# Fitting a minibinder to a PpiC domain-containing protein

The target, from a PpiC domain-containing protein of Synechococcales: MQEALEKTLMQQVALHGLLQSLIRAQAEFEFINQYELDDEGQPIDDEQAVSALIKDLKIPNQQALQSWRNNHLLNGDDDNFISYAHNRLKRKRVIDKLITGNGESLFLRYKDRLDRVLYSLIRVESEDLAYNLYYSIESGEIEFGSAAESHSCGPESKTQGIIGPVDLTTPHPEVAARLRTASARQLFSPFQADEWAVIVRLEYRFDSSFDESTKDFLGGLLLGSKSKEIGDKISRYYLDKEDSDLAAD

The starting binder, 63 residues long: MTRPERIKELFEDIKNGKYSPSESYRLLRKMLRAVLDDPDNPDFEENMEMLKEIWQYAEEQAE

Predicted complex (target, then binder):
């Protein structure tokens, strides 16, 4: 009965597209638990780990803590609750270790995904119209936003041409290539992108920095990469268990 | 009312549910265009930082 109910729940998790995210989360959890920290950091006792978790989760009182434990199936399960608290706290130290020595080069490699741009875009079918609009904008005869509202064939016509903030992996490659090297408010002459003649102006760039938030993001990518072998084993376990259950049918 | 004050008022109105989501995006885009077309305004950088914050808020609510 218990195993049959668990099989049904796991099938629903898979059917709703949640199985891979669950496997990734568990693989990262196990990787963190197994990771050997060979220097630094005072050992943290159970009370300290739990206190740090409560603060991190912003749990205001014991009643809220009990509710949180109930919702995570940890009611009466102090061992797993404490283990989770230690894992969450250890995650930060593991990320710091993974980032050590390679963090800046990784940051530079991921800048396209970390930086955000705001740009203005007009897309039209006619190359001749695109050049007429381009010259009118360049001369100041018409504002970019007005031209986009009147002529652009995409949804940006309803936002006066504004697109973003987005990272540089999102736009069409020809647009991204120009935005990557653009000066502030640089207006590009028309170019072809798919079926469109396109006019682009960089409006603003939000540069990323190698701060603690960025390190946490990059460390999360490394953690996912480093735990992949554990994730593959977990995935195989569920496939083998499913085959065994079907054979016993 | 200064532009920074108008942006702050817009943010509070959005947080308090005064506008539908579509109205909020429209007003935010309009304010963004006005700020971007006035780059010599001494408040430009302050206004862009506030608009970034509002945009992040709106994205979080959409998820």
């Amino acid at each position: 009965m218990q195993e049959a109910l668990e099989k049904t729940l796991m099938q629903q998790v898979a059917l709703h597209g949640l199985l891979q995210s669950l496997i990734r989360a568990q693989a990262e959890f196990e990787f963190i638990n197994q990771y050997e920290l060979d220097d630094e950091g005072q050992p943290i006792d159970d009370e300290q780990a739990v206190s740090a978790l409560i603060k991190d989760l912003k749990i205001p009182n014991q009643q809220a803590l009990q509710s949180w434990r109930n919702n995570h199936l940890l009611n009466g399960d102090d061992d797993n609750f404490i283990s989770y608290a230690h894992n969450r706290l250890k995650r930060k130290r593991v990320i710091d270790k993974l980032i050590t020595g390679n963090g800046e080069s990784l940051f530079l490699r991921y800048k396209d995904r970390l930086d955000r741009v705001l740009y203005s875009l007009i897309r039209v079918e006619s190359e001749d119209l695109a050049y007429n609009l381009y010259y009118s904008i360049e001369s100041g005869e018409i504002e970019f936003g007005s031209a986009a509202e009147s002529h652009s064939c995409g949804p940006e016509s309803k936002t006066q041409g504004i697109i973003g903030p987005v990272d540089l992996t999102t736009p069409h490659p020809e647009v991204a290539a120009r935005l990557r090297t653009a000066s502030a408010r640089q207006l590009f002459s028309p170019f072809q992108a798919d079926e469109w003649a396109v006019i682009v102006r960089l409006e603003y760039r939000f540069d990323s920095s190698f701060d603690e938030s960025t390190k946490d993001f990059l460390g999360g990518l490394l953690l996912g990469s480093k735990s992949k072998e554990i994730g593959d084993k977990i995935s195989r376990y569920y496939l083998d268990k499913e085959d065994s259950d079907l054979a016993a049918d | 009312m200064t532009r920074p004050e108008r942006i702050k008022e817009l943010f509070e109105d959005i947080k308090n549910g005064k506008y539908s989501p579509s109205e909020s995006y429209r007003l935010l885009r309009k304010m963004l265009r006005a700020v971007l077309d006035d780059p010599d305004n001494p408040d430009f950088e302050e206004n862009m930082e506030m608009l970034k914050e509002i945009w992040q808020y709106a994205e979080e609510q959409a998820e």

The target site spans strand residues R116, L118, E203, Y204 and F206, loop residues Q160, I162, G164, P165 and R185, and helical T159. The binder faces it with helices 2 and 3.

Every structure and outcome here is computed rather than measured, so effects on binding are at best informed guesses. Each mutant is made from, and compared with, the parent, meaning the best design so far.

## Around target Y204 and the binder's periphery

Binder F44 rests against target Y204. What does F44->M do?

Prediction: Binding is essentially unchanged. Methionine only grazes Y204, and binder E45 loses its hydrogen bond to that tyrosine, so neither contact seems decisive here.

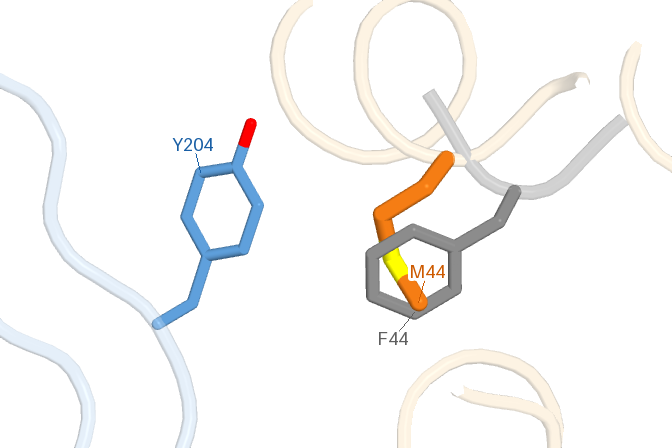
F44->M beside target Y204, with the old side chain gray, the new one orange and the target blue. Here and below, any dashes link polar atoms that lie close in one sampled model; some don't hold up in repeat predictions, and the text doesn't count them.

Binder L36 lies against target E203, P39 brushes target R185, E45 hydrogen-bonds to target Y204, and K52 leans on target F206. What follows from L36->W, P39->Y, E45->W and K52->M together?

Prediction: Binding is greatly reduced, and no reliable pose emerges. Three new aromatic rings may crowd the interface, but no single substitution can be blamed.

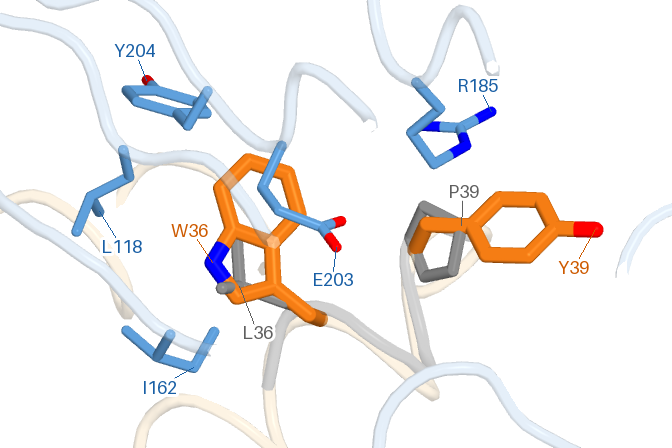
L36->W and P39->Y, overlaid on the parent's pose near target L118, I162, R185, E203 and Y204.

Binder S22, in helix 2, makes no lasting target contact. Does S22->A matter?

Prediction: Binding stays about the same. Alanine is equally unengaged, although binder L36 picks up target L118.

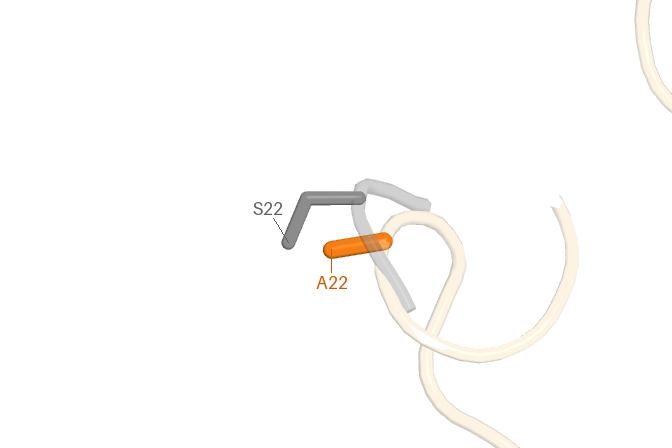
S22->A, with no target residue near enough to draw.

In the binder's loop, P39 just reaches target R185. How does P39->R fare?

Prediction: Binding is unchanged. Arginine forms a salt bridge and a backbone hydrogen bond with target E203, but also presses against positive R185. Attraction and repulsion may cancel.

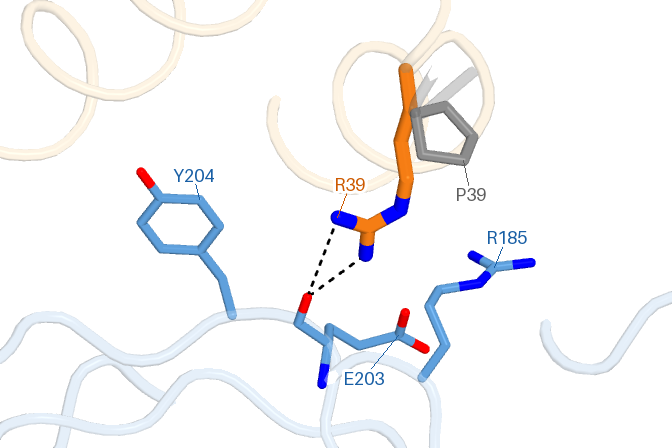
P39->R with target R185, E203 and Y204.

Binder M48, in helix 3, sits against target Y204. What comes of M48->L?

Prediction: Binding is reduced, and the binder's placement becomes uncertain. Branched leucine may fit less readily than flexible methionine, although both are hydrophobic.

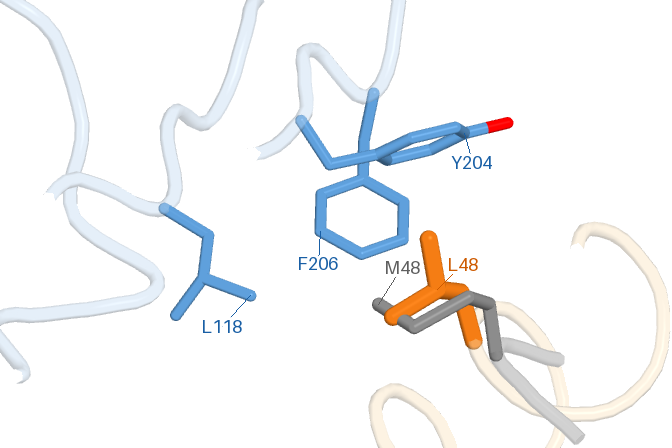
M48->L with target L118, Y204 and F206.

## Helix 2 and target T159 to I162

Binder R29 touches target T159 and I162, L32 meets target L118, and K52 meets target F206. Binder R33 touches target I162, hydrogen-bonds to target S120 and the Q160 backbone, and pairs with target E203. What happens with R29->P, L32->F, R33->A and K52->A?

Prediction: Binding holds level. P29 keeps target T159, F32 adds target P165, and A52 still meets target F206. The polar bonds of R33 vanish, suggesting that they are dispensable or that the other substitutions compensate.

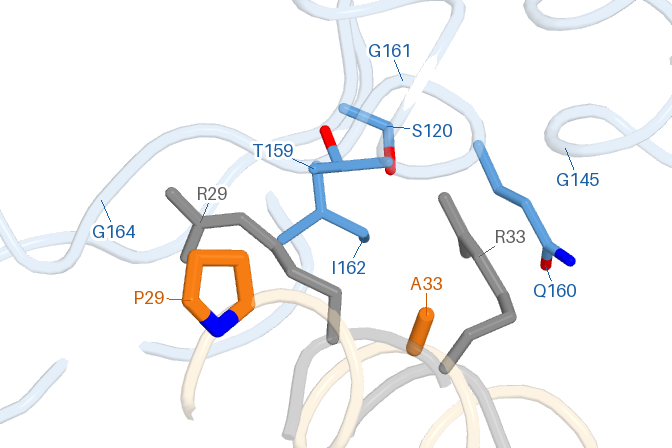
R33->A and R29->P near target S120, T159, Q160 and I162.

The parent is still the starting design, with those arginines in place, L36 on target E203 and F44 on target Y204. What about R29->L, R33->E, L36->N and F44->L?

Prediction: Binding is reduced, with no dependable pose. Repulsion between E33 and target E203 could contribute, as could losing hydrophobic L36.

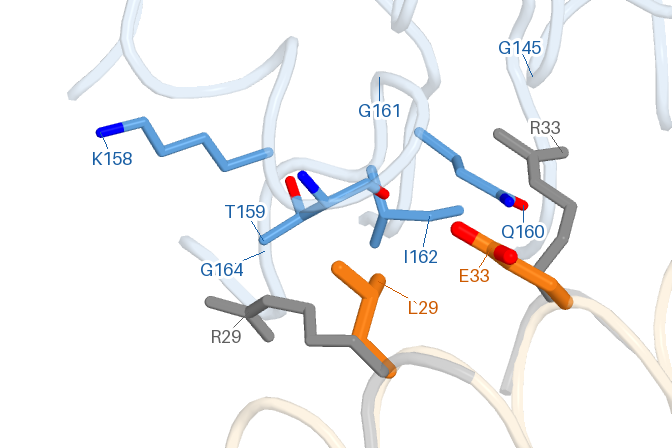
R33->E and R29->L, overlaid on the parent's pose near target T159, Q160 and I162.

Binder R29 spans target T159 and I162. What does R29->N do alone?

Prediction: Binding is improved, and this mutant becomes the parent. Asparagine keeps T159, while binder L36 now reaches I162. A shorter, neutral side chain may let the helix settle more closely.

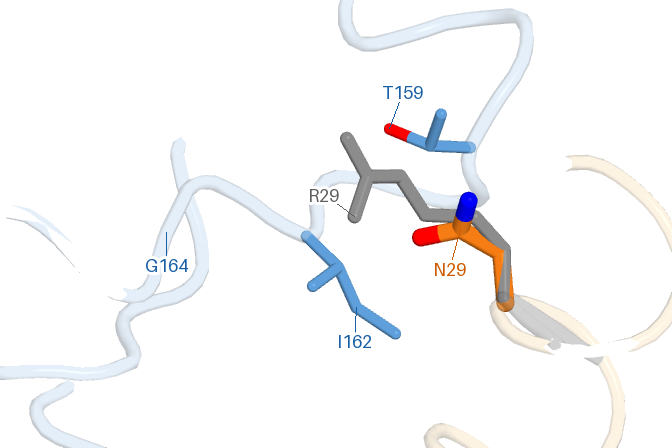
R29->N with target T159, I162 and G164.

## The strand surface at target R116, L118 and F206

How does M48->L, at the methionine lying on target Y204, behave in this new parent?

Prediction: Again binding is reduced. Leucine touches both Y204 and target F206, so the contacts alone do not explain the loss.

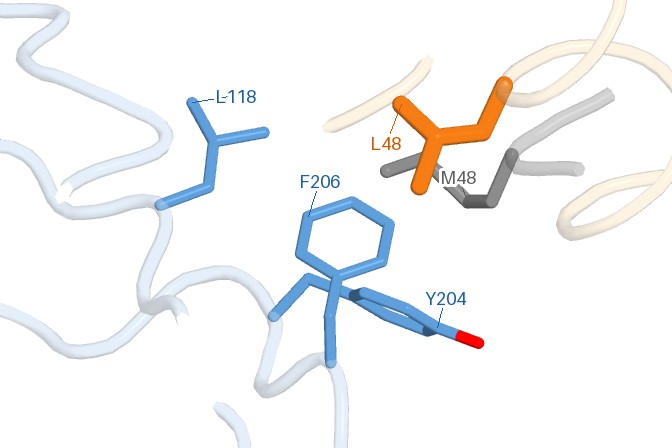
M48->L among target L118, Y204 and F206.

Binder K52 lies along target F206. What if K52->D reverses its charge?

Prediction: Binding is improved, and D52 is carried forward. Aspartate keeps F206 and forms a salt bridge with target R116, which probably prefers an acidic neighbor to a lysine.

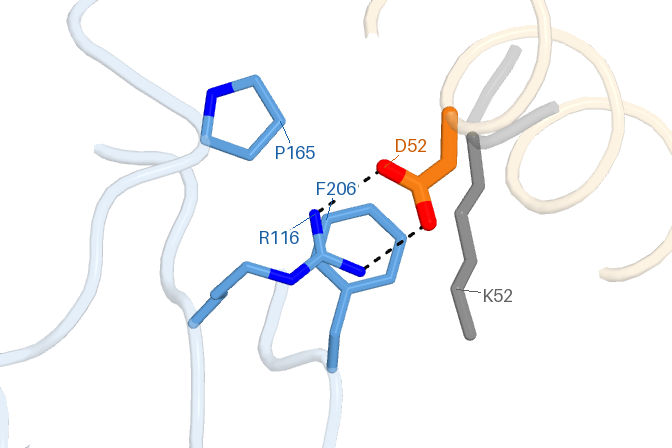
K52->D with target R116, P165 and F206.

Binder L32 now contacts target L118 and I162. Does switching to its isomer, L32->I, make a difference?

Prediction: Binding is improved, giving a new parent. Isoleucine keeps only L118, but binder L36 gains target L118, M48 gains target F206, and E49 hydrogen-bonds to target Y204. Binder Y25 leaves target T159, and R33 releases target S120 and E203. Branching nearer the backbone may reseat the helices in favor of hydrophobic packing.

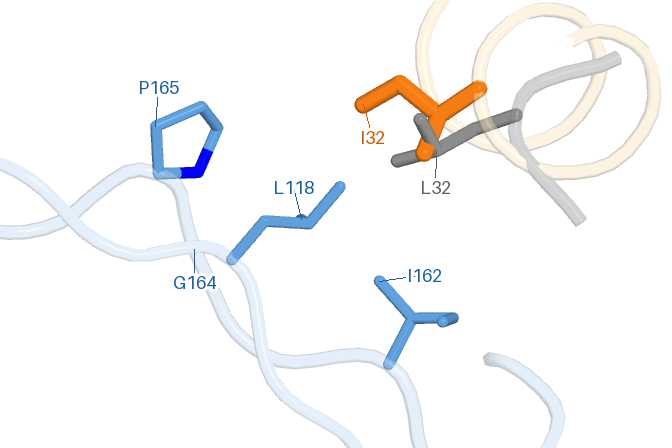
L32->I with target L118, I162, G164 and P165.

## The binder's loop and helix 3

Binder P39 has no persistent target contact in this parent. What does P39->E bring?

Prediction: Binding is unchanged. Glutamate only skims target R185, apparently too loosely for the opposite charges to help.

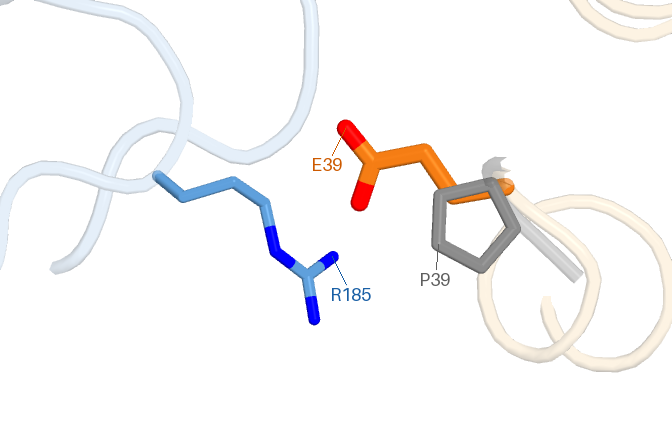
P39->E beside target R185.

Binder E9 is off the interface, F44 meets target Y204, E45 grazes it, and Q56 touches target R116. What results from E9->K, F44->Y, E45->D and Q56->M?

Prediction: Binding is much as before, so the parent stays. Y44 and M56 preserve the packing, and M48 gains target L118. D45 hydrogen-bonds to Y204 as binder E49 lets go, perhaps an even trade.

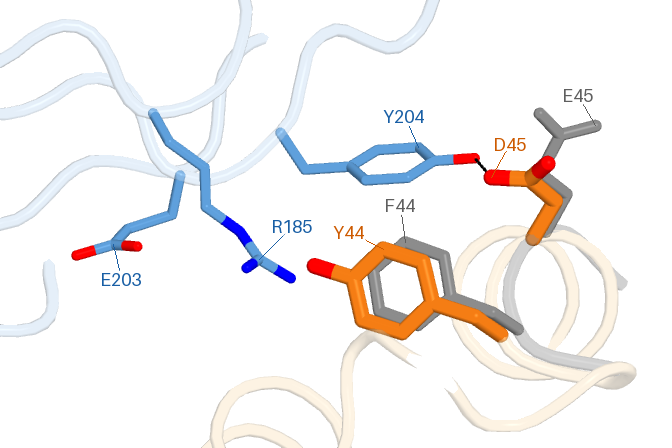
F44->Y and E45->D with target R185, E203 and Y204.

With binder Q56 resting on target R116, what is the effect of Q56->I?

Prediction: Binding is reduced. Isoleucine still touches R116, but binder E59 loses its salt bridge there and D52 leaves target P165. Those losses may outweigh R33 regaining its bonds to target S120 and E203.

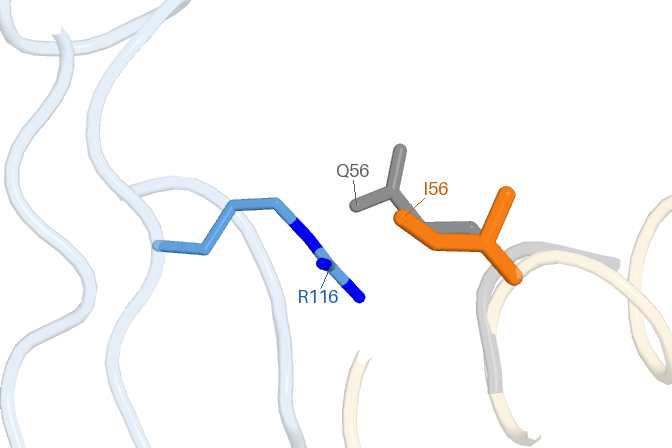
Q56->I beside target R116.

Binder E45 brushes target Y204, E49 hydrogen-bonds to it, and D52 and E59 pair with target R116. Where do E45->L, E49->Y, D52->E and E59->Q lead?

Prediction: Binding is sharply reduced, and the binder cannot be placed with confidence. Disturbed pairing with R116 is a plausible cause, though the four substitutions cannot be separated.

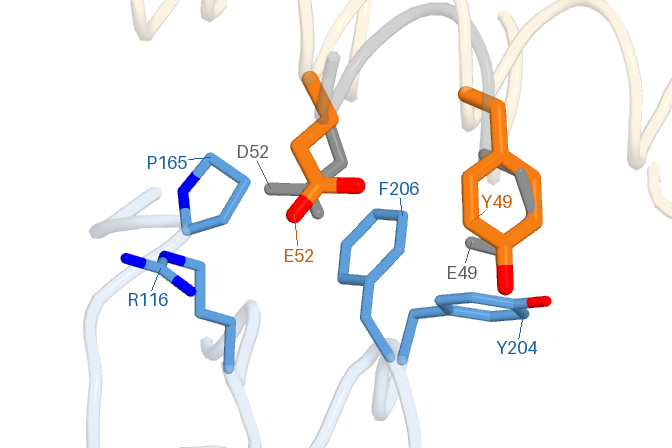
D52->E and E49->Y with target R116, P165, Y204 and F206.

Binder K8, in helix 1, is off the interface, while F44, E45 and E49 gather around target Y204. How do K8->E, F44->Y, E45->D and E49->H fare?

Prediction: Binding is improved, and all four are kept. Y44 lies against Y204, D45 hydrogen-bonds to it, H49 contacts both Y204 and target F206, and M48 gains target L118. Since Y44 and D45 bring no gain in their earlier combination, histidine's ring is an appealing explanation, but no mutant isolates it.

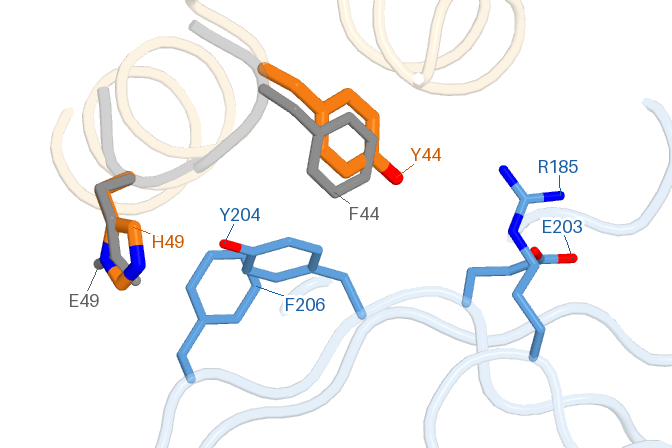
E49->H and F44->Y with target R185, E203, Y204 and F206.

## Across the site from target I162 to Y204

Binder R33 now touches only target I162. What does R33->L change?

Prediction: Binding is unchanged. Leucine contacts target Q160 and I162, but binder L36 loses I162, possibly offsetting any benefit.

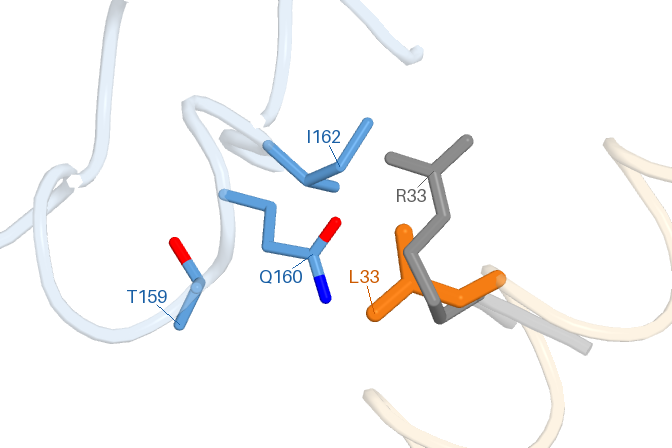
R33->L with target T159, Q160 and I162.

Binder L36 contacts target L118, I162 and E203, and M48 contacts target L118, Y204 and F206. Binder D45 bonds to target Y204, and E59 to target R116. What follows from L36->E, D45->E, M48->I and E59->N?

Prediction: Binding is about the same, but the pose shifts. E36 meets target Y204, I48 keeps both target rings, and N59 bonds to the target G164 backbone. Binder positions 44, 45 and 49 lose Y204. New hydrogen bonds from binder S22 to target E149 and Q160 may compensate.

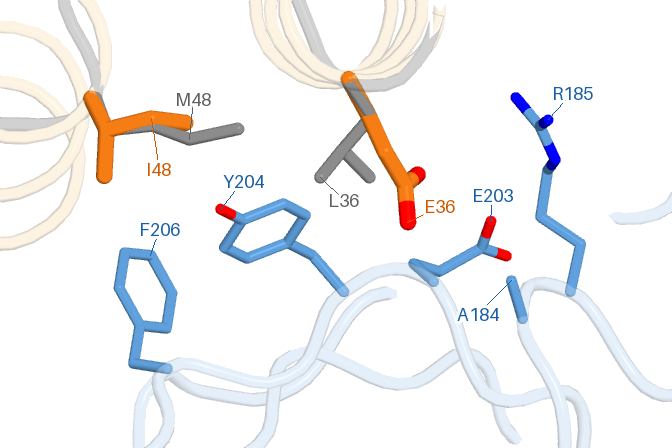
L36->E and M48->I near target R185, E203, Y204 and F206, with the parent overlaid on the mutant's pose.

## The whole interface

The best design overall: MTRPERIEELFEDIKNGKYSPSESYRLLNKMIRAVLDDPDNPDYDENMHMLDEIWQYAEEQAE

It carries K8->E, R29->N, L32->I, F44->Y, E45->D, E49->H and K52->D. Its predicted binding is greatly improved over the start, and its interface is modelled with confidence.

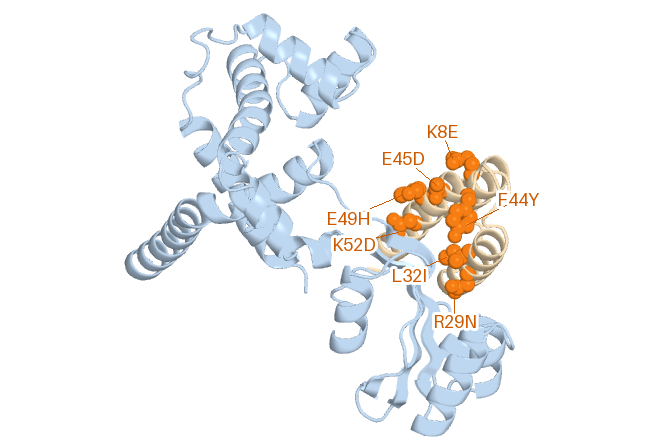
The final complex, with the target pale blue, the binder pale orange and the substituted side chains as orange spheres.

What does this target want? The predictions favor a hydrophobic center, with binder I32, L36 and a flexible M48 covering target L118 and its neighbors, and the large W55 ring lying over target G164 and P165. At binder position 29, short, neutral asparagine is preferred to arginine.

On one flank, they favor acidic binder D52 and E59 paired with target R116, with polar Q56 between them. On the other, they favor the rings of binder Y44 and H49 and a hydrogen bond from D45 around target Y204, supported only as a group.

They argue against leucine at binder position 48 and isoleucine at 56, and, less specifically, against adding several bulky rings or altering several interface acids at once. Extra salt bridges to target E203 bring no evident gain in predicted binding.